Designing a nanobody against a Bacillales HTH rpiR-type domain-containing protein

The site on this HTH rpiR-type domain-containing protein from Bacillales posed a mixed chemical problem. Its helices presented aromatic and aliphatic side chains among lysines and glutamines, and its tail ended in a tryptophan. A binder had to cover greasy surface without stranding polar groups that would otherwise be satisfied by water.

Target sequence: MTLNEQIKAKYIRLSKGQKIVAQYIIKQPKKITTESIARISEEIGVSESTIVRFCYAIDVNGFAALQERLRQDLKNPQVQQVESVLW

Starting nanobody: QVQLQESGGGLVQAGGSLRLSCTASGRTFDIDATGWFRQAPGKDREFVAAISSSGRKTDNAGSVKGRFTISRDNAKNTVYLQMNSLKPEDTAVYYCAAQPVFLGVAAEYYEYWGQGTQVTVSS

Co-folded model of the target and the binder:
Amino acid sequence: MTLNEQIKAKYIRLSKGQKIVAQYIIKQPKKITTESIARISEEIGVSESTIVRFCYAIDVNGFAALQERLRQDLKNPQVQQVESVLW
Amino acid sequence: QVQLQESGGGLVQAGGSLRLSCTASGRTFDIDATGWFRQAPGKDREFVAAISSSGRKTDNAGSVKGRFTISRDNAKNTVYLQMNSLKPEDTAVYYCAAQPVFLGVAAEYYEYWGQGTQVTVSS
């Protein structure tokens, strides 16, 4: 199960701030793998604690684990489609 | 934030055609899917059609398949619903709606909604 599939399975129950985090990850996956949590927090206008809580809400153990999961997924060409795979 | 504005509704005779437009403004590049819903008096709101942001994927409700066509013009941030062979049963308020992350066709998945436009099909 890809990180995007994990996010989409939980999406409707996420808080408003967590939905902003989810949208950014789905739309900008490469940026997430290279930027610090502080930079992402600044860019999307949510607290770092919101980003951490988002990770736990999708069953990921913190931001570093999220980045690693996303790096692994991006090695698979099937995951690089811009449109939702689940359409 | 995204704002949606519908236009093109009105009164039409059965067998006629209308084209609805939905123009999006704001953070429009954040949208995965745009769709149309309708609600007739005394009935639940129902899915009509949806289109992906690229335009490559579409879905239509069975009740309108073959008669309604959803399309988009990304240069104008506009989604269209071409409604042909209209029937009195198609009379409803038509709503444009958008999802930032596509989850499916159910109305609860759509985060942004327009105000609606009335379509009335006379016999």
């Amino acid at each position: 199960m890809t990180l995007n599939e994990q996010i989409k399975a939980k999406y409707i129950r996420l808080s408003k701030g967590q939905k902003i985090v989810a949208q950014y990850i789905i739309k900008q996956p490469k940026k997430i793998t290279t930027e610090s949590i502080a930079r992402i927090s600044e860019e999307i206008g949510v607290s770092e604690s919101t980003i951490v809580r988002f990770c736990y809400a999708i069953d990921v153990n913190g931001f570093a684990a999220l980045q690693e999961r996303l790096r692994q997924d991006l090695k698979n060409p099937q995951v690089q489609q811009v449109e939702s795979v689940l359409w | 934030q995204v704002q949606l504005q519908e236009s093109g509704g009105g009164l039409v005779q059965a067998g006629g055609s209308l084209r609805l437009s939905c123009t999006a403004s704001g953070r429009t590049f954040d949208i995965d899917a745009t769709g149309w819903f309708r609600q007739a008096p005394g009935k639940d709101r129902e899915f009509v059609a949806a289109i992906s942001s690229s335009g490559r994927k579409t879905d239509n409700a069975g009740s309108v398949k073959g008669r309604f066509t959803i399309s988009r013009d990304n240069a104008k941030n506009t989604v269209y619903l071409q409604m042909n062979s209209l029937k009195p049963e198609d009379t409803a308020v038509y709503y444009c709606a958008a999802q930032p992350v596509f989850l499916g066709v159910a109305a609860e998945y759509y985060e942004y909604w327009g105000q609606g436009t009335q379509v009335t099909v006379s016999s």

All structures and binding outcomes here were computed by a prediction model, and none was measured. Every mutation was in the nanobody, whose positions are numbered sequentially rather than by an antibody scheme.

The first variant combined S to V at position 52 with F to W at position 102, and predicted affinity stayed about the same. Originally, S52 in CDR2 hydrogen-bonded to the target's E83, and both it and F102 in CDR3 rested against the target's W87. Valine cannot make that hydrogen bond, but the variant had no reliable pose to show why the pair was tolerated. The starting design remained the running best.

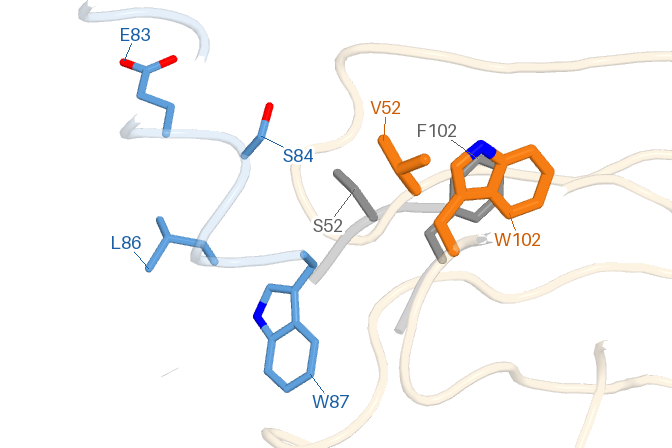
Mutations S52V and F102W near target E83 and W87, with old side chains gray, new ones orange and target residues blue. Throughout, dashed lines are the polar contacts of just the one model drawn; the text goes by what most predictions agree on, which may be fewer bonds.

Changing D to W at position 32 and F to I at position 102 lowered predicted affinity. D32 in CDR1 had formed a salt bridge with target K27, which tryptophan cannot replace, and isoleucine removed the ring that met target W87. Either loss could have mattered, and the new contacts were uncertain.

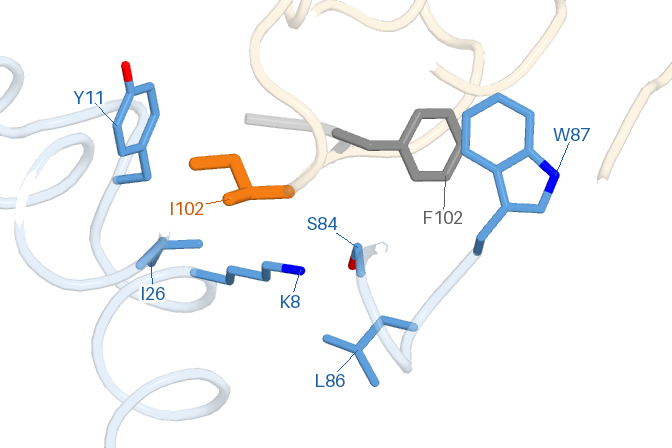
F102I laid onto the earlier design's pose, near target L86 and W87.

T to M at position 58 with F to L at position 102 made little difference to predicted binding and was not kept. Position 58 in CDR2 only grazed target W87 with either side chain. L102 still lay against W87 and also reached target E83, while the binder's A50 gained contact with W87. An aromatic ring at 102 therefore seemed dispensable in this setting.

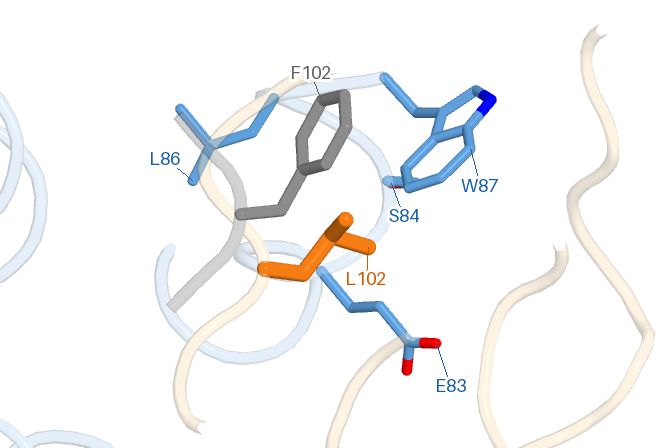
F102L beside target E83, S84, L86 and W87.

Pairing F to L at position 102 with L to D at position 103 was expected to hurt. L103 had leaned on target K8 and Y11, and the variant could not be placed with confidence. Since L102 had been tolerated before, suspicion fell on the aspartate. A nearby lysine need not invite an acid, because its long carbon chain also offers hydrophobic surface.

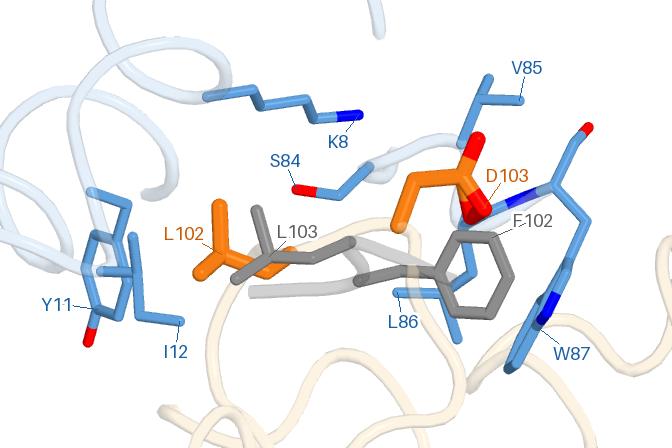
F102L and L103D with target K8, Y11 and W87.

Predicted affinity was lower with A to I at position 33 and V to T at position 101. A33 in CDR1 had touched target W87, while V101 in CDR3 sat among target K8, Y11, Q23 and I26. No dependable pose emerged. Isoleucine may have crowded the tryptophan, or threonine may have put a hydroxyl where a methyl fitted better.

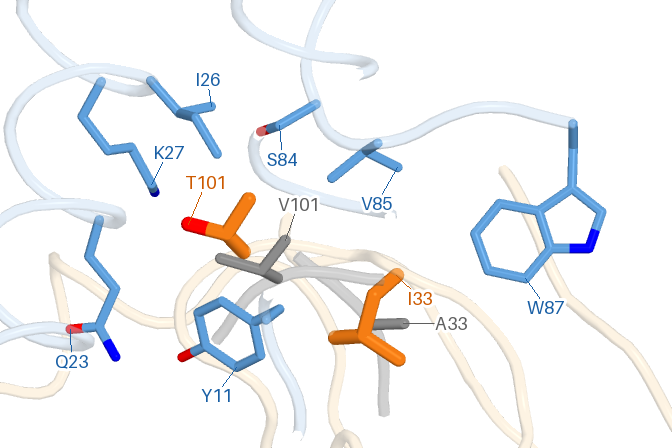
A33I and V101T with target Y11, Q23, I26 and W87.

The single mutation E to Y at position 108 left predicted affinity essentially level and was dropped. Both side chains at this CDR3 position lay against target I12. The ring found no additional partner, which may be why it brought no benefit.

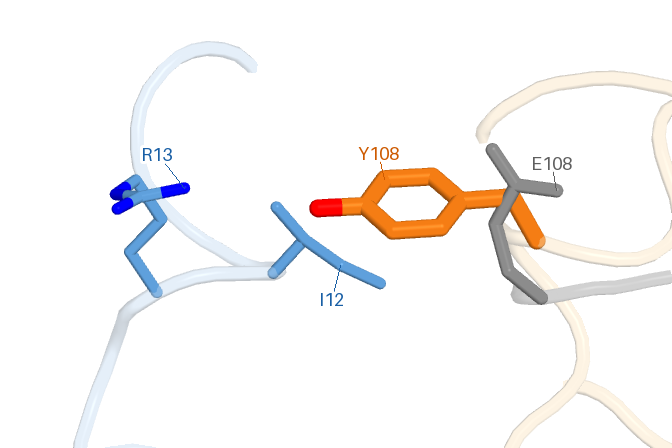
E108Y next to target I12 and R13.

A to H at position 33, together with S to D at position 54, weakened predicted binding. S54 in CDR2 had hydrogen-bonded to target E83, so aspartate risked setting two negative charges side by side. Histidine, like isoleucine earlier, added bulk where alanine met target W87. Both explanations stayed tentative without a trustworthy pose.

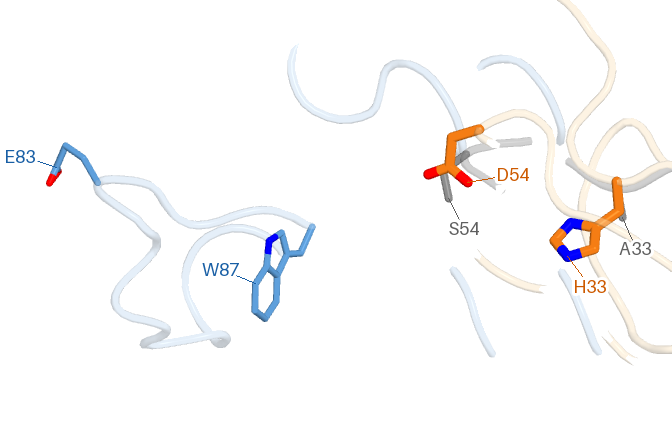
A33H and S54D near target E83 and W87.

With V to I at position 101 alone, predicted affinity was much higher. I101 touched the same target residues as valine had, K8, Y11, Q23 and I26, and the binder's A50 gained contact with target W87. Isoleucine keeps valine's branch at the beta carbon and adds one carbon, so it probably filled the existing pocket more completely. This variant became the running best.

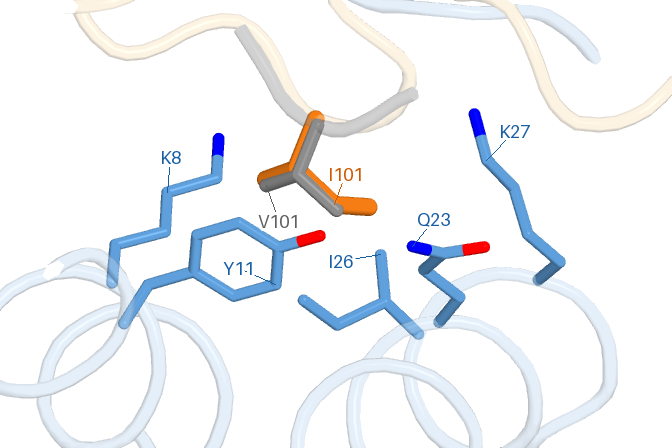
V101I among target K8, Y11, Q23, I26 and K27.

On that background, Y to S at position 112 was expected to hurt. This CDR3 tyrosine had only brushed target Q23, and serine made no lasting contact. So small a lost contact hardly explained the result, though the ring might also have supported the loop.

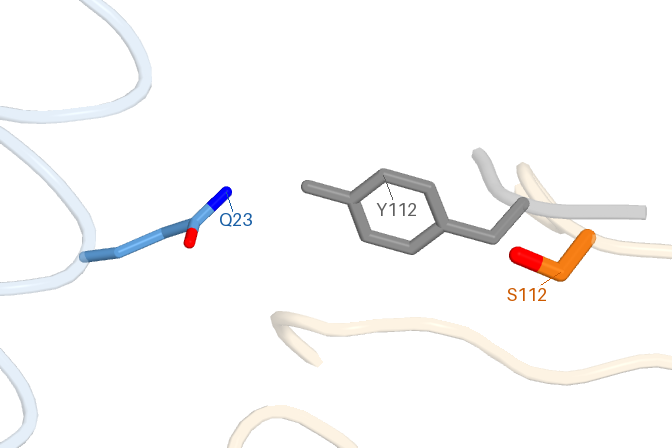
Y112S beside target Q23.

I to Y at position 31 plus F to I at position 102 gave lower predicted affinity. Position 31 in CDR1 stayed at the fringe of target K27. I102 met target S84 and L86 instead of W87, and although the binder's V105 picked up W87, its S52 lost that contact. The binder's F29 also reached target Q23, while its R56 lost a salt bridge to target E83. The rearrangement around the tail may have been costly, but neither mutation was tested alone.

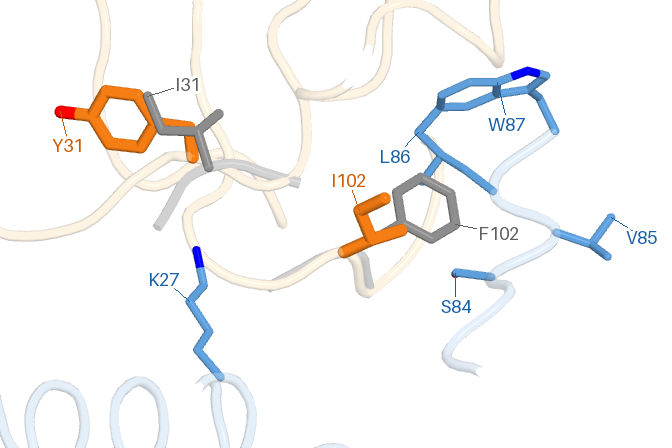
I31Y and F102I with target K27, S84, L86 and W87.

Next came D to S at position 30 with E to D at position 111, a pair expected to help. D30 in CDR1 had scarcely reached target Q23 and K27, whereas S30 hydrogen-bonded to K27 through both backbone and side chain. D111 in CDR3 kept glutamate's hydrogen bond to target Y11, settled against that residue and added a salt bridge to target K19. Elsewhere, the binder's Q1 bonded to the backbone of target I44, and its F29 met K27. Both shorter side chains appeared to place their polar groups better, so the credit could not be divided. Both joined I101 in the running best.

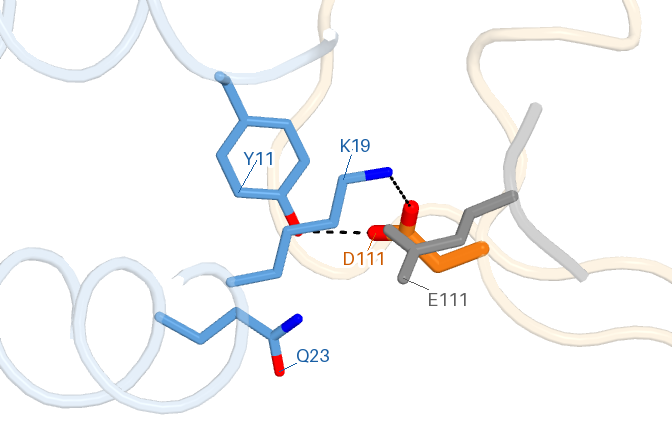
E111D with target Y11, K19 and Q23.

F to W at position 102 combined with L to I at position 103 cut predicted affinity sharply. W102 left target W87 and only skimmed target K8, while I103 held target Y11 but lost K8. The nanobody shifted, gaining contacts with target I12, V85 and W87 through other residues but losing backbone hydrogen bonds at target I44 and K27. Tryptophan had been tolerated in the first variant, so the trouble may have come from the altered branching at 103, or from the combination in this background.

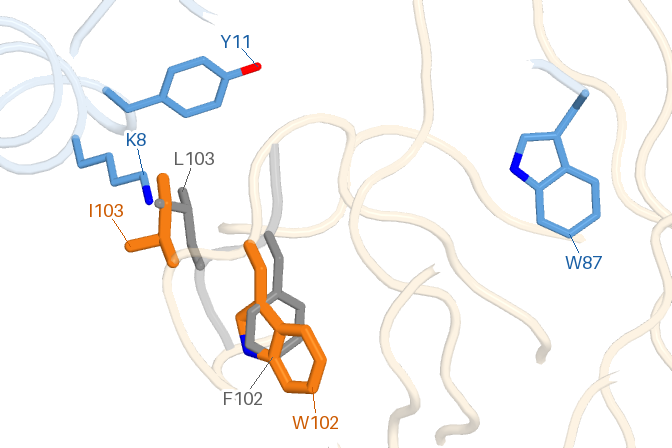
F102W and L103I near target K8, Y11 and W87.

After S to T at position 30 and I to L at position 101, predicted affinity was far lower. T30 rested on target Q23 and gave up serine's hydrogen bonds to target K27. L101 retained target K8, Y11 and I26 but lost Q23, and the neighbouring binder residue P100 lost its backbone bond to K27. These conservative swaps apparently disturbed a precise local geometry, although their separate effects were unknown.

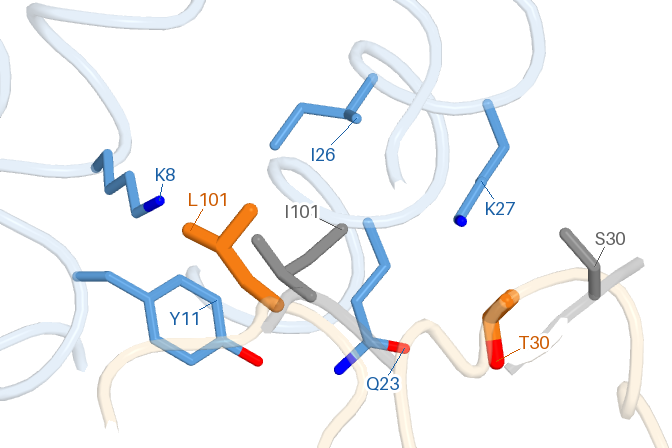
S30T and I101L with target Y11, Q23, I26 and K27.

D to S at position 111 was expected to hurt badly. Aspartate had supplied a hydrogen bond and close contact to target Y11, plus the salt bridge to target K19. Serine hardly reached either, presumably because a short, neutral hydroxyl could not stand in for the carboxylate.

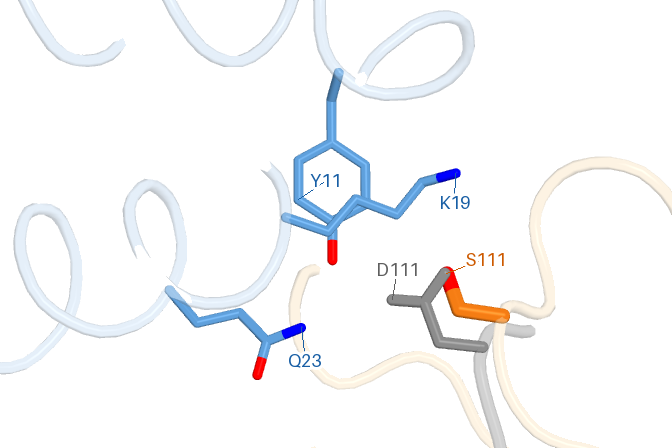
D111S beside target Y11, K19 and Q23.

Changing F to Q at position 29 reduced predicted affinity. The CDR1 phenylalanine had covered target Q23, Y24 and K27, whereas glutamine held no stable contact. The backbone hydrogen bonds linking binder Q1 to target I44 and binder S30 to K27 also disappeared, suggesting that the ring helped seat this edge of the interface.

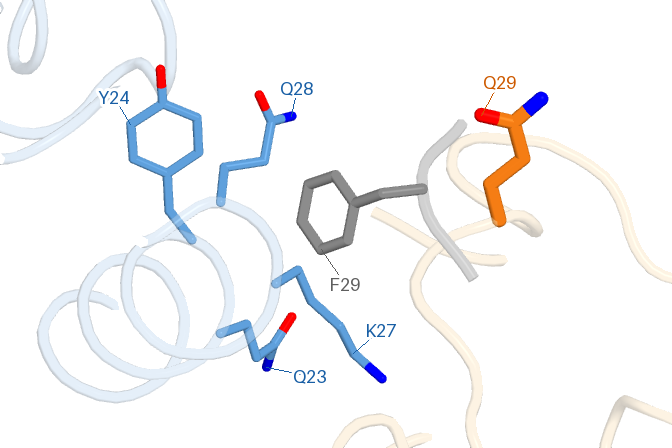
F29Q near target Q23, Y24, K27 and Q28.

Y to T at position 112 brought a large fall in predicted affinity. In the running best, Y112 now hydrogen-bonded to target Q23. The variant gave no reliable pose, but alongside the earlier serine result it suggested that a hydroxyl was insufficient without the ring's reach and bulk.

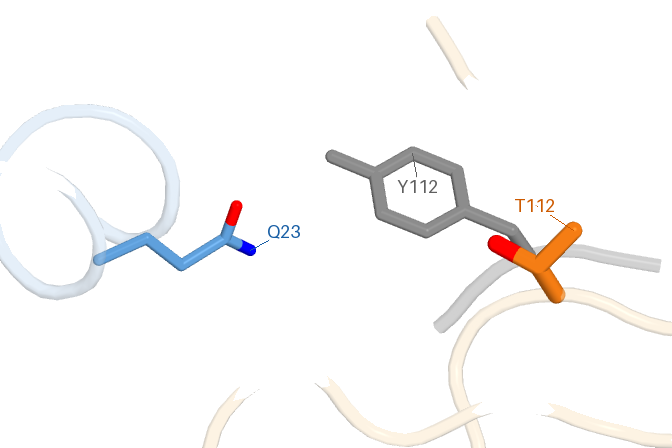
Y112T next to target Q23.

With F to Y at position 29 and S to N at position 53, predicted affinity was higher. Y29 stayed against target K27 and hydrogen-bonded to target Q23, though it no longer covered target Y24. Position 53 in CDR2 had no persistent target contact before or after. Tyrosine was thus the likelier contributor, but no variant isolated it, and both mutations entered the running best.

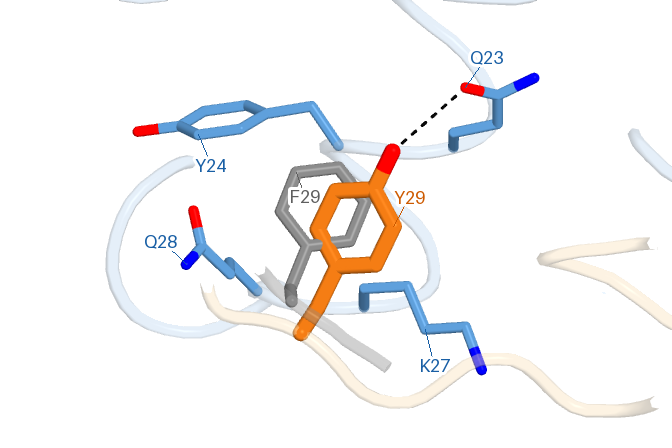
F29Y with target Q23, Y24, K27 and Q28.

D to N at position 111 left predicted affinity much lower. D111 had still been hydrogen-bonded to and nestled against target Y11, while the variant's pose was uncertain. Asparagine is nearly the same size but neutral, which pointed to a need for the carboxylate, even though the salt bridge to target K19 was no longer evident in the running best.

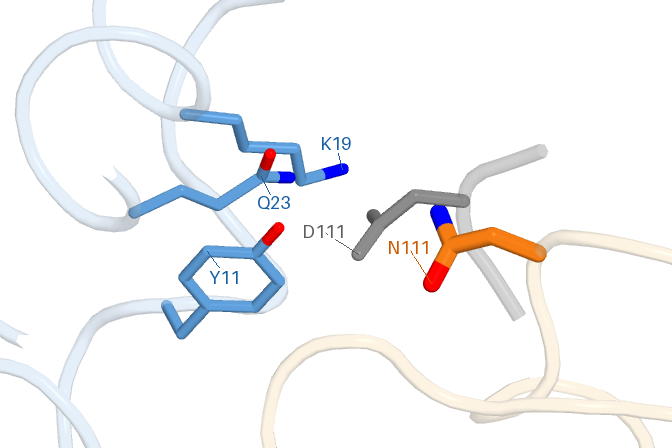
D111N beside target Y11, K19 and Q23.

The overall best design carried Y29, S30, N53, I101 and D111, and its predicted affinity was far higher than that of the start, with a confidently modelled interface.

Final sequence: QVQLQESGGGLVQAGGSLRLSCTASGRTYSIDATGWFRQAPGKDREFVAAISNSGRKTDNAGSVKGRFTISRDNAKNTVYLQMNSLKPEDTAVYYCAAQPIFLGVAAEYYDYWGQGTQVTVSS

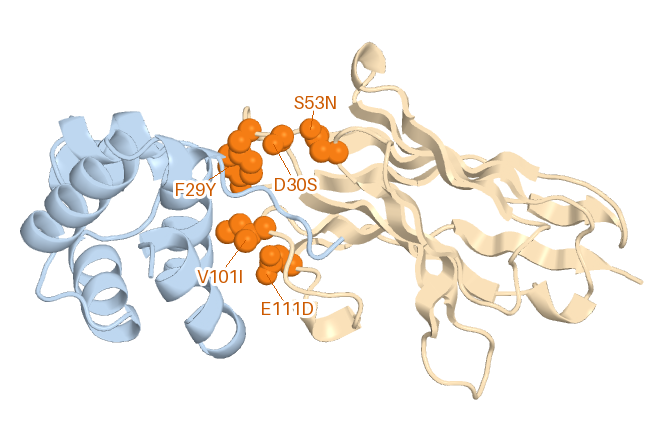
The whole final complex, with the target pale blue, the binder pale orange and side chains that differ from the start as orange spheres.

For this target, the predictions favored a snug hydrophobic centre surrounded by well-placed polar groups. The clearest preference was isoleucine at binder position 101, set among target K8, Y11, Q23 and I26, with leucine retained beside it at 103. Around that centre they favored aspartate at 111 facing target Y11, tyrosines at 29 and 112 bonding to target Q23, and serine at 30 with aspartate at 32 engaging target K27. The target's W87 was held by the binder's A33, A50, S52, K57 and F102, with some latitude at 102.

The predictions argued most directly against neutralizing position 111 or removing the rings at 29 and 112. Bulk at 33, threonine or leucine at 101, isoleucine at 102, and aspartate or isoleucine at 103 also looked worth avoiding, although each was seen only alongside a second mutation.